Engineer: The target is a GST N-terminal domain-containing protein from Thermofilaceae, possibly just one domain of it: MFKRNGAVGILFVDGGEESKRLLTKFSVSKLLEKLKVVDVSKNGLRGWLLLEYGTTEVPLLVTEDAVLSDPKSIEEYVEKLRKQ

The starting design is an 82-residue minibinder: NEEDENVSYSPAARRRLIRRLARLTYRLLRSKKYSGSRAKKGKKLYKGMSARQSQQKIIRRLEILSDNELHRVGKRLVQMLQ

Folding the sequences together gives this model.
């Protein structure tokens, strides 16, 4: 999935303040285009998120090798994409 | 049509349901039978926790779901655990 779209990971978000903050930060730094963004506040996706990844809490970054639920960890990971 | 599920629980029934779903979710996370890469990634969120600690976190995560979502998650958990 990730490599097919050129994205390195999926960022799951909702309308919460932390999700908005990360989306703005990554958009301004042009790193958001490296991610697929999914809004889980719609279509029962939050329940699906629990079953697929064990949590309902967003923002959540899922990459090929990790699931990051801490905003600081997400920021650090995405910032490293700038150097790649 | 699974989209026609309109359920409403009393507060007590909802609390009992969430506790049951947390136990089932914890059982799913421990299941070697369900070893898909996404399930494995979800298990990492609970690494290093006792059973009690894991279930309490799962309860918190279930508490933000609507009654309809809880109902659908419950049906899915039963299917996945069979």
């Amino acid at each position: 999935m990730f490599k097919r779209n050129g994205a390195v990971g999926i960022l799951f978000v909702d309308g919460g303040e932390e999700s908005k903050r990360l989306l703005t930060k990554f958009s301004v730094s042009k790193l958001l285009e490296k991610l697929k963004v999914v809004d889980v506040s719609k279509n029962g996706l939050r329940g699906w998120l629990l079953l697929e990844y064990g949590t309902t809490e967003v923002p959540l970054l899922v990459t090929e090798d990790a699931v990051l639920s801490d905003p600081k960890s997400i920021e650090e990971y995405v910032e490293k994409l700038r150097k790649q | 049509n699974e989209e026609d599920e309109n359920v409403s629980y009393s507060p007590a029934a909802r609390r009992r349901l969430i506790r049951r779903l947390a136990r089932l979710t914890y059982r799913l996370l421990r299941s070697k039978k369900y070893s898909g890469s996404r399930a494995k990634k979800g298990k990492k969120l609970y690494k290093g926790m006792s059973a009690r600690q894991s279930q309490q976190k799962i309860i918190r995560r279930l508490e933000i779901l609507s009654d309809n979502e809880l109902h659908r998650v419950g049906k899915r958990l039963v299917q996945m655990l069979q």

How does it sit?

Analyst: Every structure and binding effect described here is computed, not measured. The binder's second helix lies across target Glu52 to Thr55 and a nearby strand. Its third helix meets target Arg46, Leu50 and the loop around Thr56, and its fourth covers target Gly47 and Leu51. Each design is compared with the parent sequence, meaning the best so far.

Engineer: What does R61H do in the third helix?

Analyst: Predicted binding is stronger, and this becomes the parent sequence. Binder Arg61 forms a salt bridge with target Glu57 and a hydrogen bond with Thr55. Histidine gives those up, but adds hydrogen bonds to target Thr56 and touches Leu50. A compact polar ring may suit this loop better.

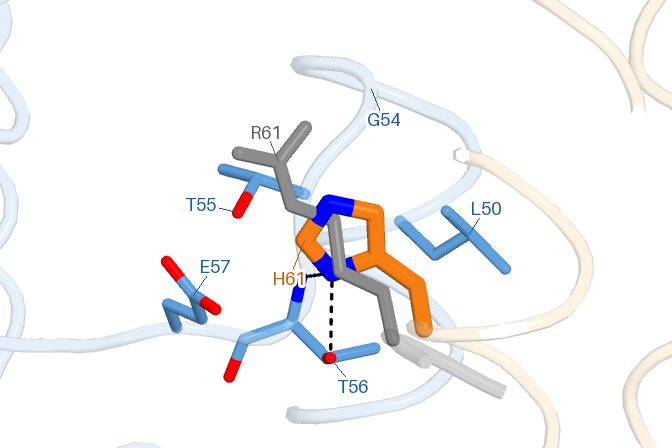
R61H, with the old side chain gray, the new one orange, and target Leu50 and Gly54 to Glu57 blue. The close-ups each come from a single predicted structure, whose polar contacts are dashed; some don't hold up in repeat predictions, and the text doesn't count them.

Engineer: And H61V?

Analyst: It ranks far worse, so His61 stays. The model cannot place this binder reliably, leaving no contacts to read. Valine's side chain cannot form hydrogen bonds as histidine and arginine do, which may matter.

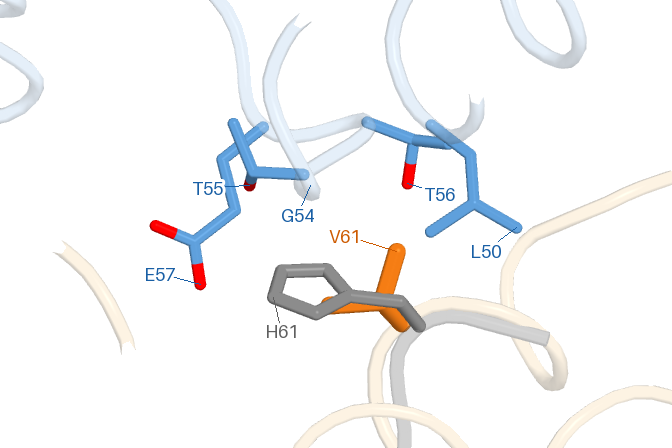
H61V beside target Leu50, Thr55, Thr56 and Glu57.

Engineer: What about R38K in the second helix?

Analyst: Predicted affinity is about level, and Arg38 remains. Both side chains form a salt bridge with target Glu52, suggesting that either positive charge serves.

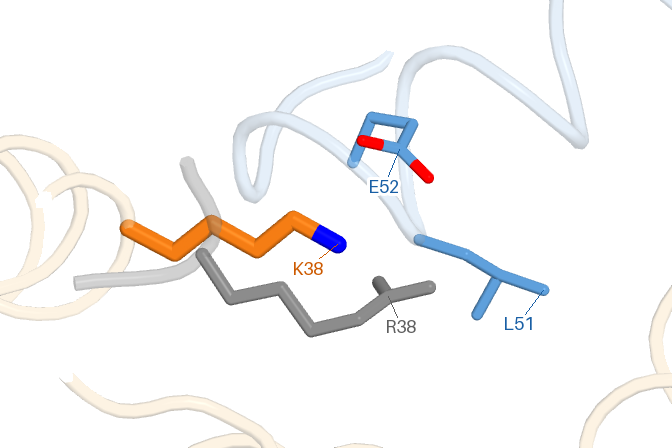
R38K with target Leu51 and Glu52.

Engineer: Next door, S37L?

Analyst: This is expected to be a stronger binder, and the mutation is kept. Serine has no stable partner, while leucine grazes target Thr63 and Glu64. Binder Tyr34 also gains a hydrogen bond to the backbone of target Glu52, so the benefit may be partly indirect.

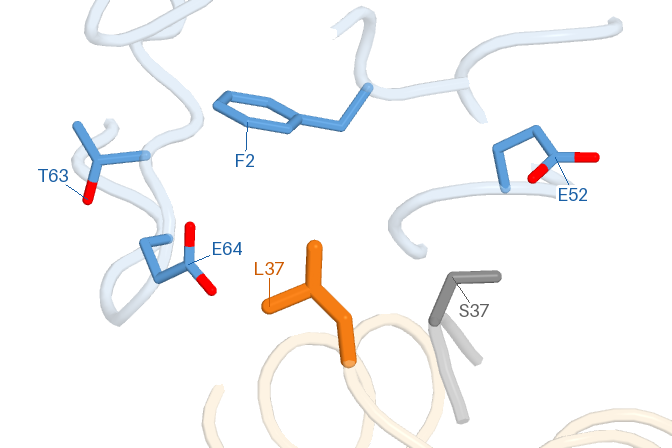
S37L near target Phe2, Glu52, Thr63 and Glu64.

Engineer: How does L29F fare in the first helix?

Analyst: Predicted affinity rises, and Phe29 joins the parent sequence. Leucine makes no lasting contact, whereas the ring rests on target Gly54, and binder Thr25 now meets target Leu51. Glycine leaves its backbone exposed, plausibly offering a flat seat for the ring.

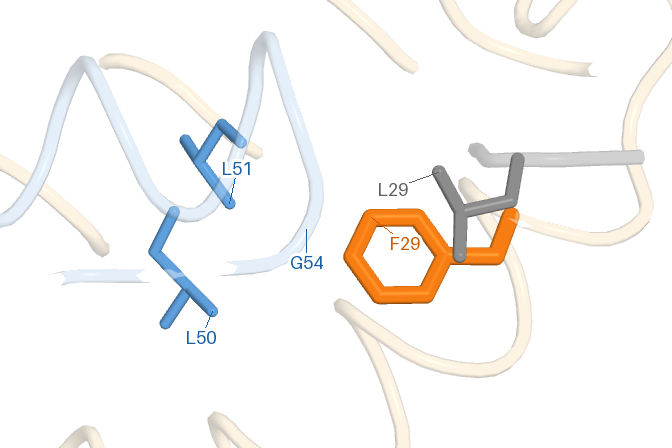
L29F with target Leu50, Leu51 and Gly54.

Engineer: And L77W in the fourth helix?

Analyst: Predicted binding is much weaker, so it is dropped. Binder Leu77 sits against target Leu51, which tryptophan only brushes. The bulky indole probably fits this spot poorly.

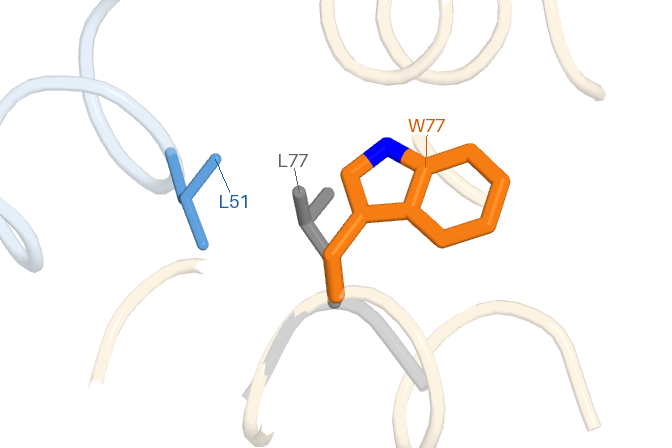
L77W beside target Leu51.

Engineer: What comes of G42V in the second helix?

Analyst: The design ranks better and is carried forward. Glycine has no consistent contact, while valine lightly touches target Tyr53 and Gly54. Binder Tyr34 gains hydrogen bonds to the target backbone at Leu51 and Glu52, though binder Leu37 leaves target Val67. Valine may fill a small gap and settle its neighbours.

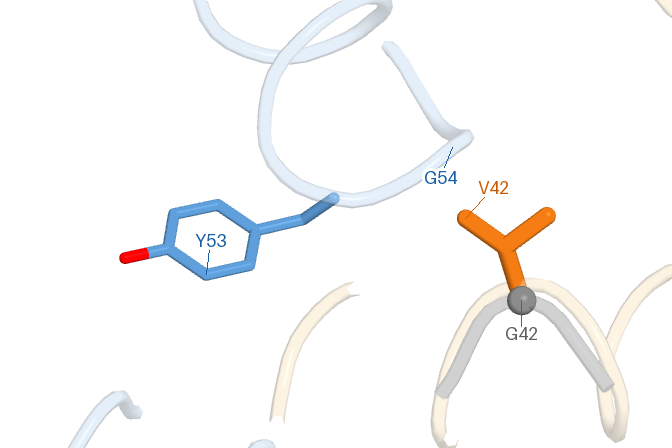
G42V with target Tyr53 and Gly54.

Engineer: And K41Y beside it?

Analyst: The ranking hardly moves, and Lys41 stays. Tyrosine keeps lysine's contact with target Val67 and hydrogen bond to Ser69. It also reaches target Leu60, but binder Leu45 loses target Thr55, so gains and losses may cancel.

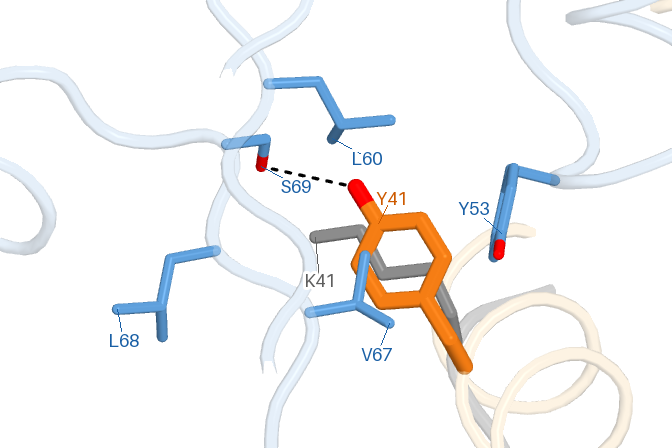
K41Y among target Tyr53, Leu60, Val67 and Ser69.

Engineer: Back in the first helix, F29I?

Analyst: By the model, it is far less likely to bind, so Phe29 is retained. In the parent sequence the ring touches target Leu51 and Gly54. Isoleucine holds neither, and binder Thr25 also loses target Leu51. Like leucine, it seems to lack the ring's reach.

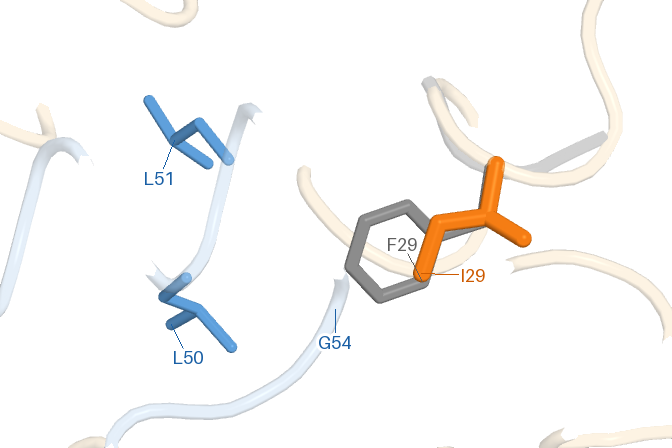
F29I near target Leu50, Leu51 and Gly54.

Engineer: What about L65F, in the loop after the third helix?

Analyst: Predicted affinity falls sharply, and Leu65 stays. Leucine touches target Arg46, and phenylalanine adds Gly47 and Thr56. Binder Glu69 trades contact with target Gly44 for a salt bridge to Arg46. These richer contacts do not explain the fall.

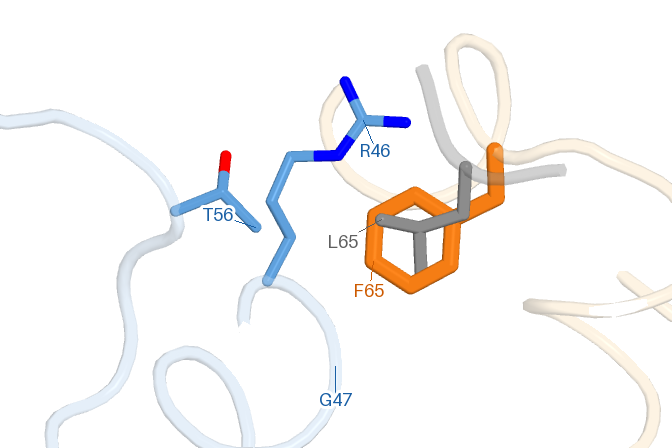
L65F with target Arg46, Gly47 and Thr56.

Engineer: How about L77I?

Analyst: It is expected to be a much weaker binder and is set aside. Isoleucine still meets target Leu51, but binder Thr25 and Leu28 both lose that residue. Taken with tryptophan, this suggests that the cluster depends on leucine's particular shape.

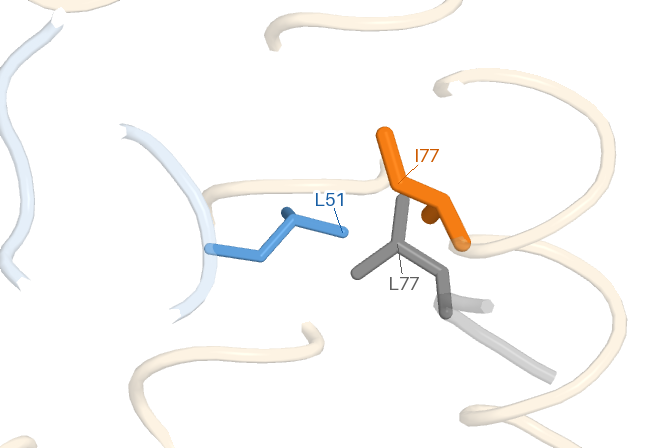
L77I beside target Leu51.

Engineer: And K41R?

Analyst: That ranks worse, leaving Lys41 in place. Arginine preserves the contacts with target Val67 and Ser69. Binder Leu45 loses target Thr55, as it does with tyrosine here, and binder Tyr46 also stops resting on target Gly54. The cost may lie in these combined shifts.

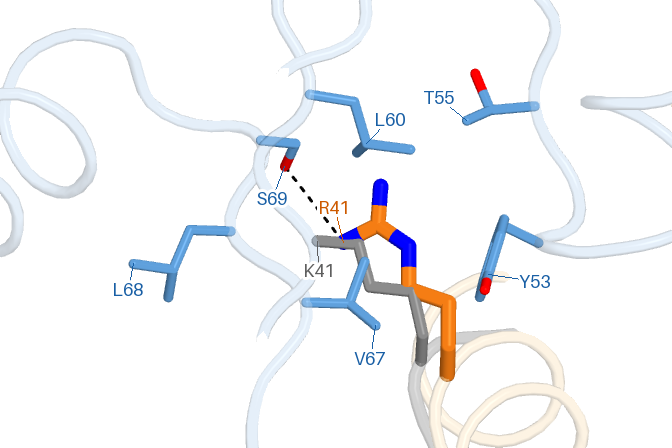
K41R among target Tyr53, Thr55, Val67 and Ser69.

Engineer: What does Y34F do in the loop after the first helix?

Analyst: Predicted binding is essentially unchanged, and Tyr34 remains. Phenylalanine loses the hydrogen bonds to the backbone of target Leu51 and Glu52 and only skims them, so those bonds appear dispensable.

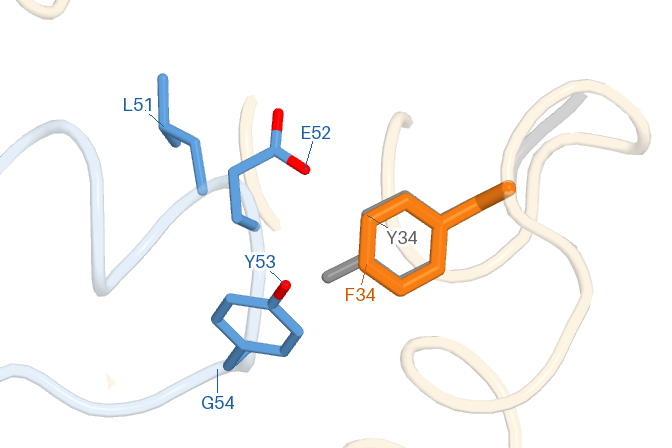
Y34F with target Leu51 to Gly54.

Engineer: And L37R?

Analyst: Predicted affinity falls, so leucine is kept. In the parent sequence, binder Leu37 lies against target Asp65. Arginine instead hydrogen-bonds to the backbone of target Thr63, which apparently does not make up for leucine's fit.

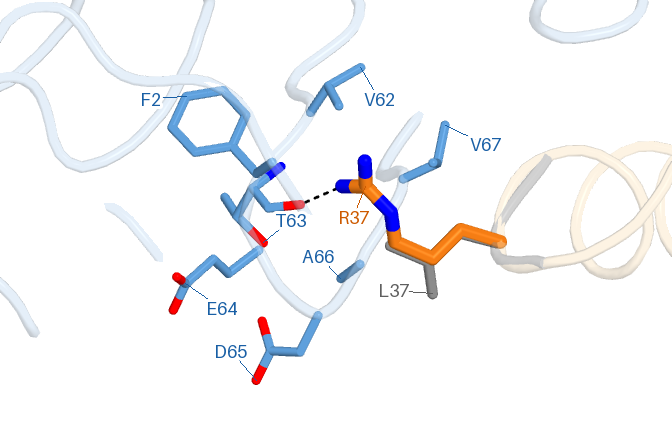
L37R near target Phe2 and Val62 to Val67.

Engineer: What happens with V42I?

Analyst: It ranks about the same, and Val42 stays. Isoleucine presses more firmly on target Tyr53, but binder Tyr34 and Arg38 each lose a contact with target Glu52. Either branched side chain seems acceptable.

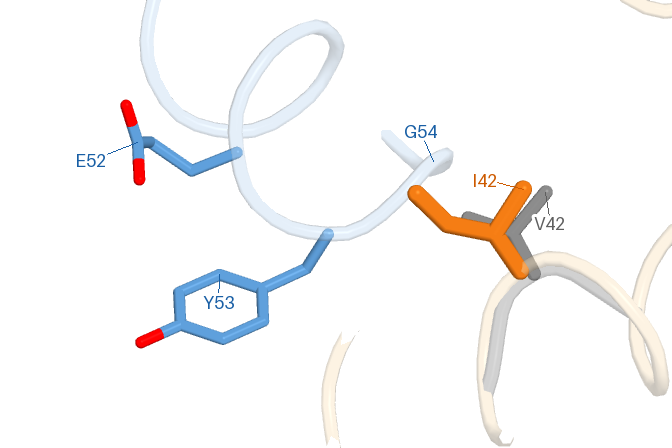
V42I with target Glu52, Tyr53 and Gly54.

Engineer: And L62S in the third helix?

Analyst: The model makes this less likely to bind, and it is not adopted. Leucine covers target Leu50, which serine scarcely reaches. Binder Ile58 picks up contact there, but a small polar residue probably leaves the hydrophobic patch less well buried.

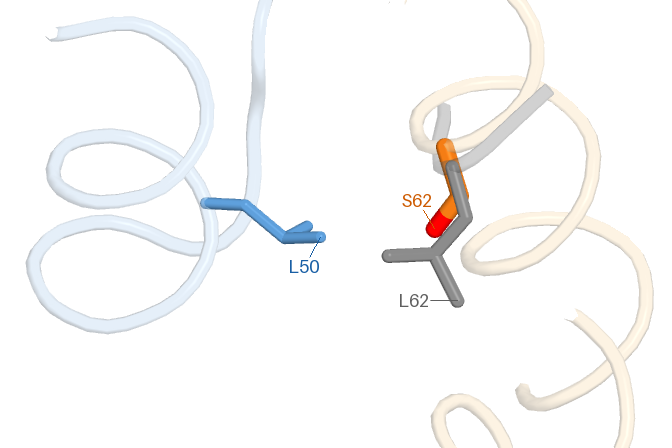
L62S beside target Leu50.

Engineer: How does L28Y do in the first helix?

Analyst: Predicted affinity holds roughly steady, and Leu28 remains. Tyrosine touches target Leu51 more faintly than leucine does, suggesting some tolerance at this position.

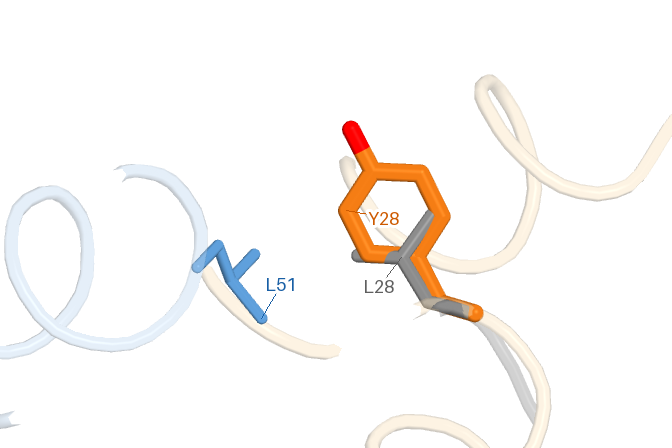
L28Y beside target Leu51.

Engineer: What about L37E?

Analyst: Predicted binding is far weaker, so the parent sequence stands. Glutamate loses leucine's contact with target Asp65 and finds no stable replacement, while binder Arg38, Lys41 and Leu45 each lose a contact. Repulsion from target Glu64 and Asp65 may contribute.

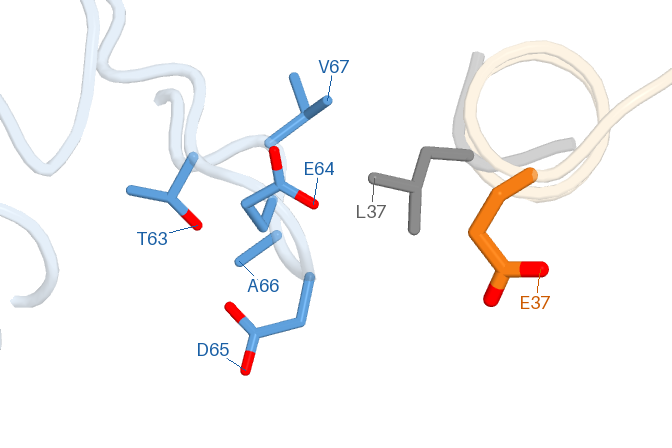
L37E with target Thr63 to Val67.

Engineer: And L37Y?

Analyst: It ranks far worse, and Leu37 stays. Tyrosine lies on target Val67 instead of Asp65, which alone hardly explains so large a drop. Across the variants, a medium-sized nonpolar side chain seems to fit best.

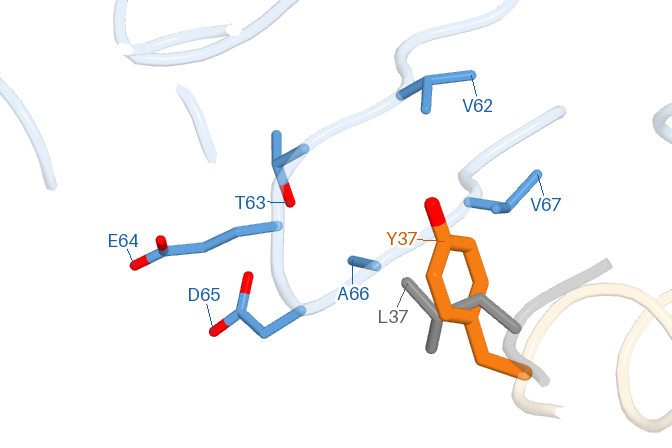
L37Y with target Val62 to Val67.

Engineer: Which design is best overall?

Analyst: The one carrying L29F/S37L/G42V/R61H. It ranks far better than the start, and its interface is predicted with confidence.

Its sequence is: NEEDENVSYSPAARRRLIRRLARLTYRLFRSKKYSGLRAKKVKKLYKGMSARQSQQKIIRHLEILSDNELHRVGKRLVQMLQ

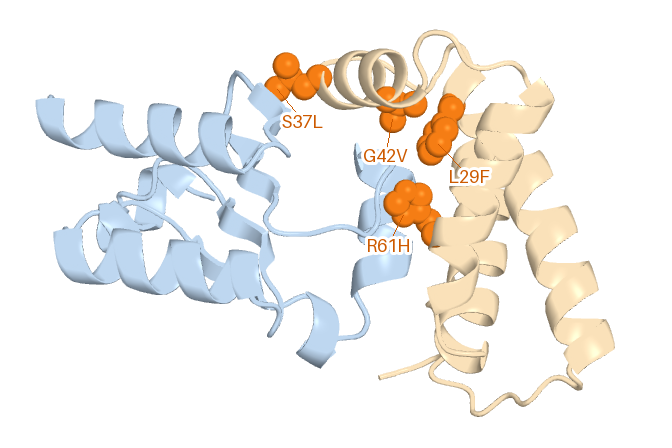
The final complex, with the target pale blue, the binder pale orange and the L29F/S37L/G42V/R61H side chains as orange spheres.

Engineer: So what does this target want from a binder?

Analyst: The predictions favor a closely fitted hydrophobic cover over target Leu50, Leu51 and Gly54, with an aromatic ring at binder position 29 and leucines at 62 and 77. For the target's Thr56 loop they favor histidine at binder position 61, which can both pack and hydrogen-bond. Along the binder's second helix, they prefer leucine at 37 and valine or isoleucine at 42, and accept lysine or tyrosine at 41 and arginine or lysine at 38, facing target Glu52.

In the binder, they disfavor charged residues or tyrosine at 37, valine at 61, serine at 62, and aromatic bulk at 65 or 77. Even mild-looking mutations such as F29I, K41R and L77I weaken predicted binding, so side-chain shape appears to matter alongside chemical class.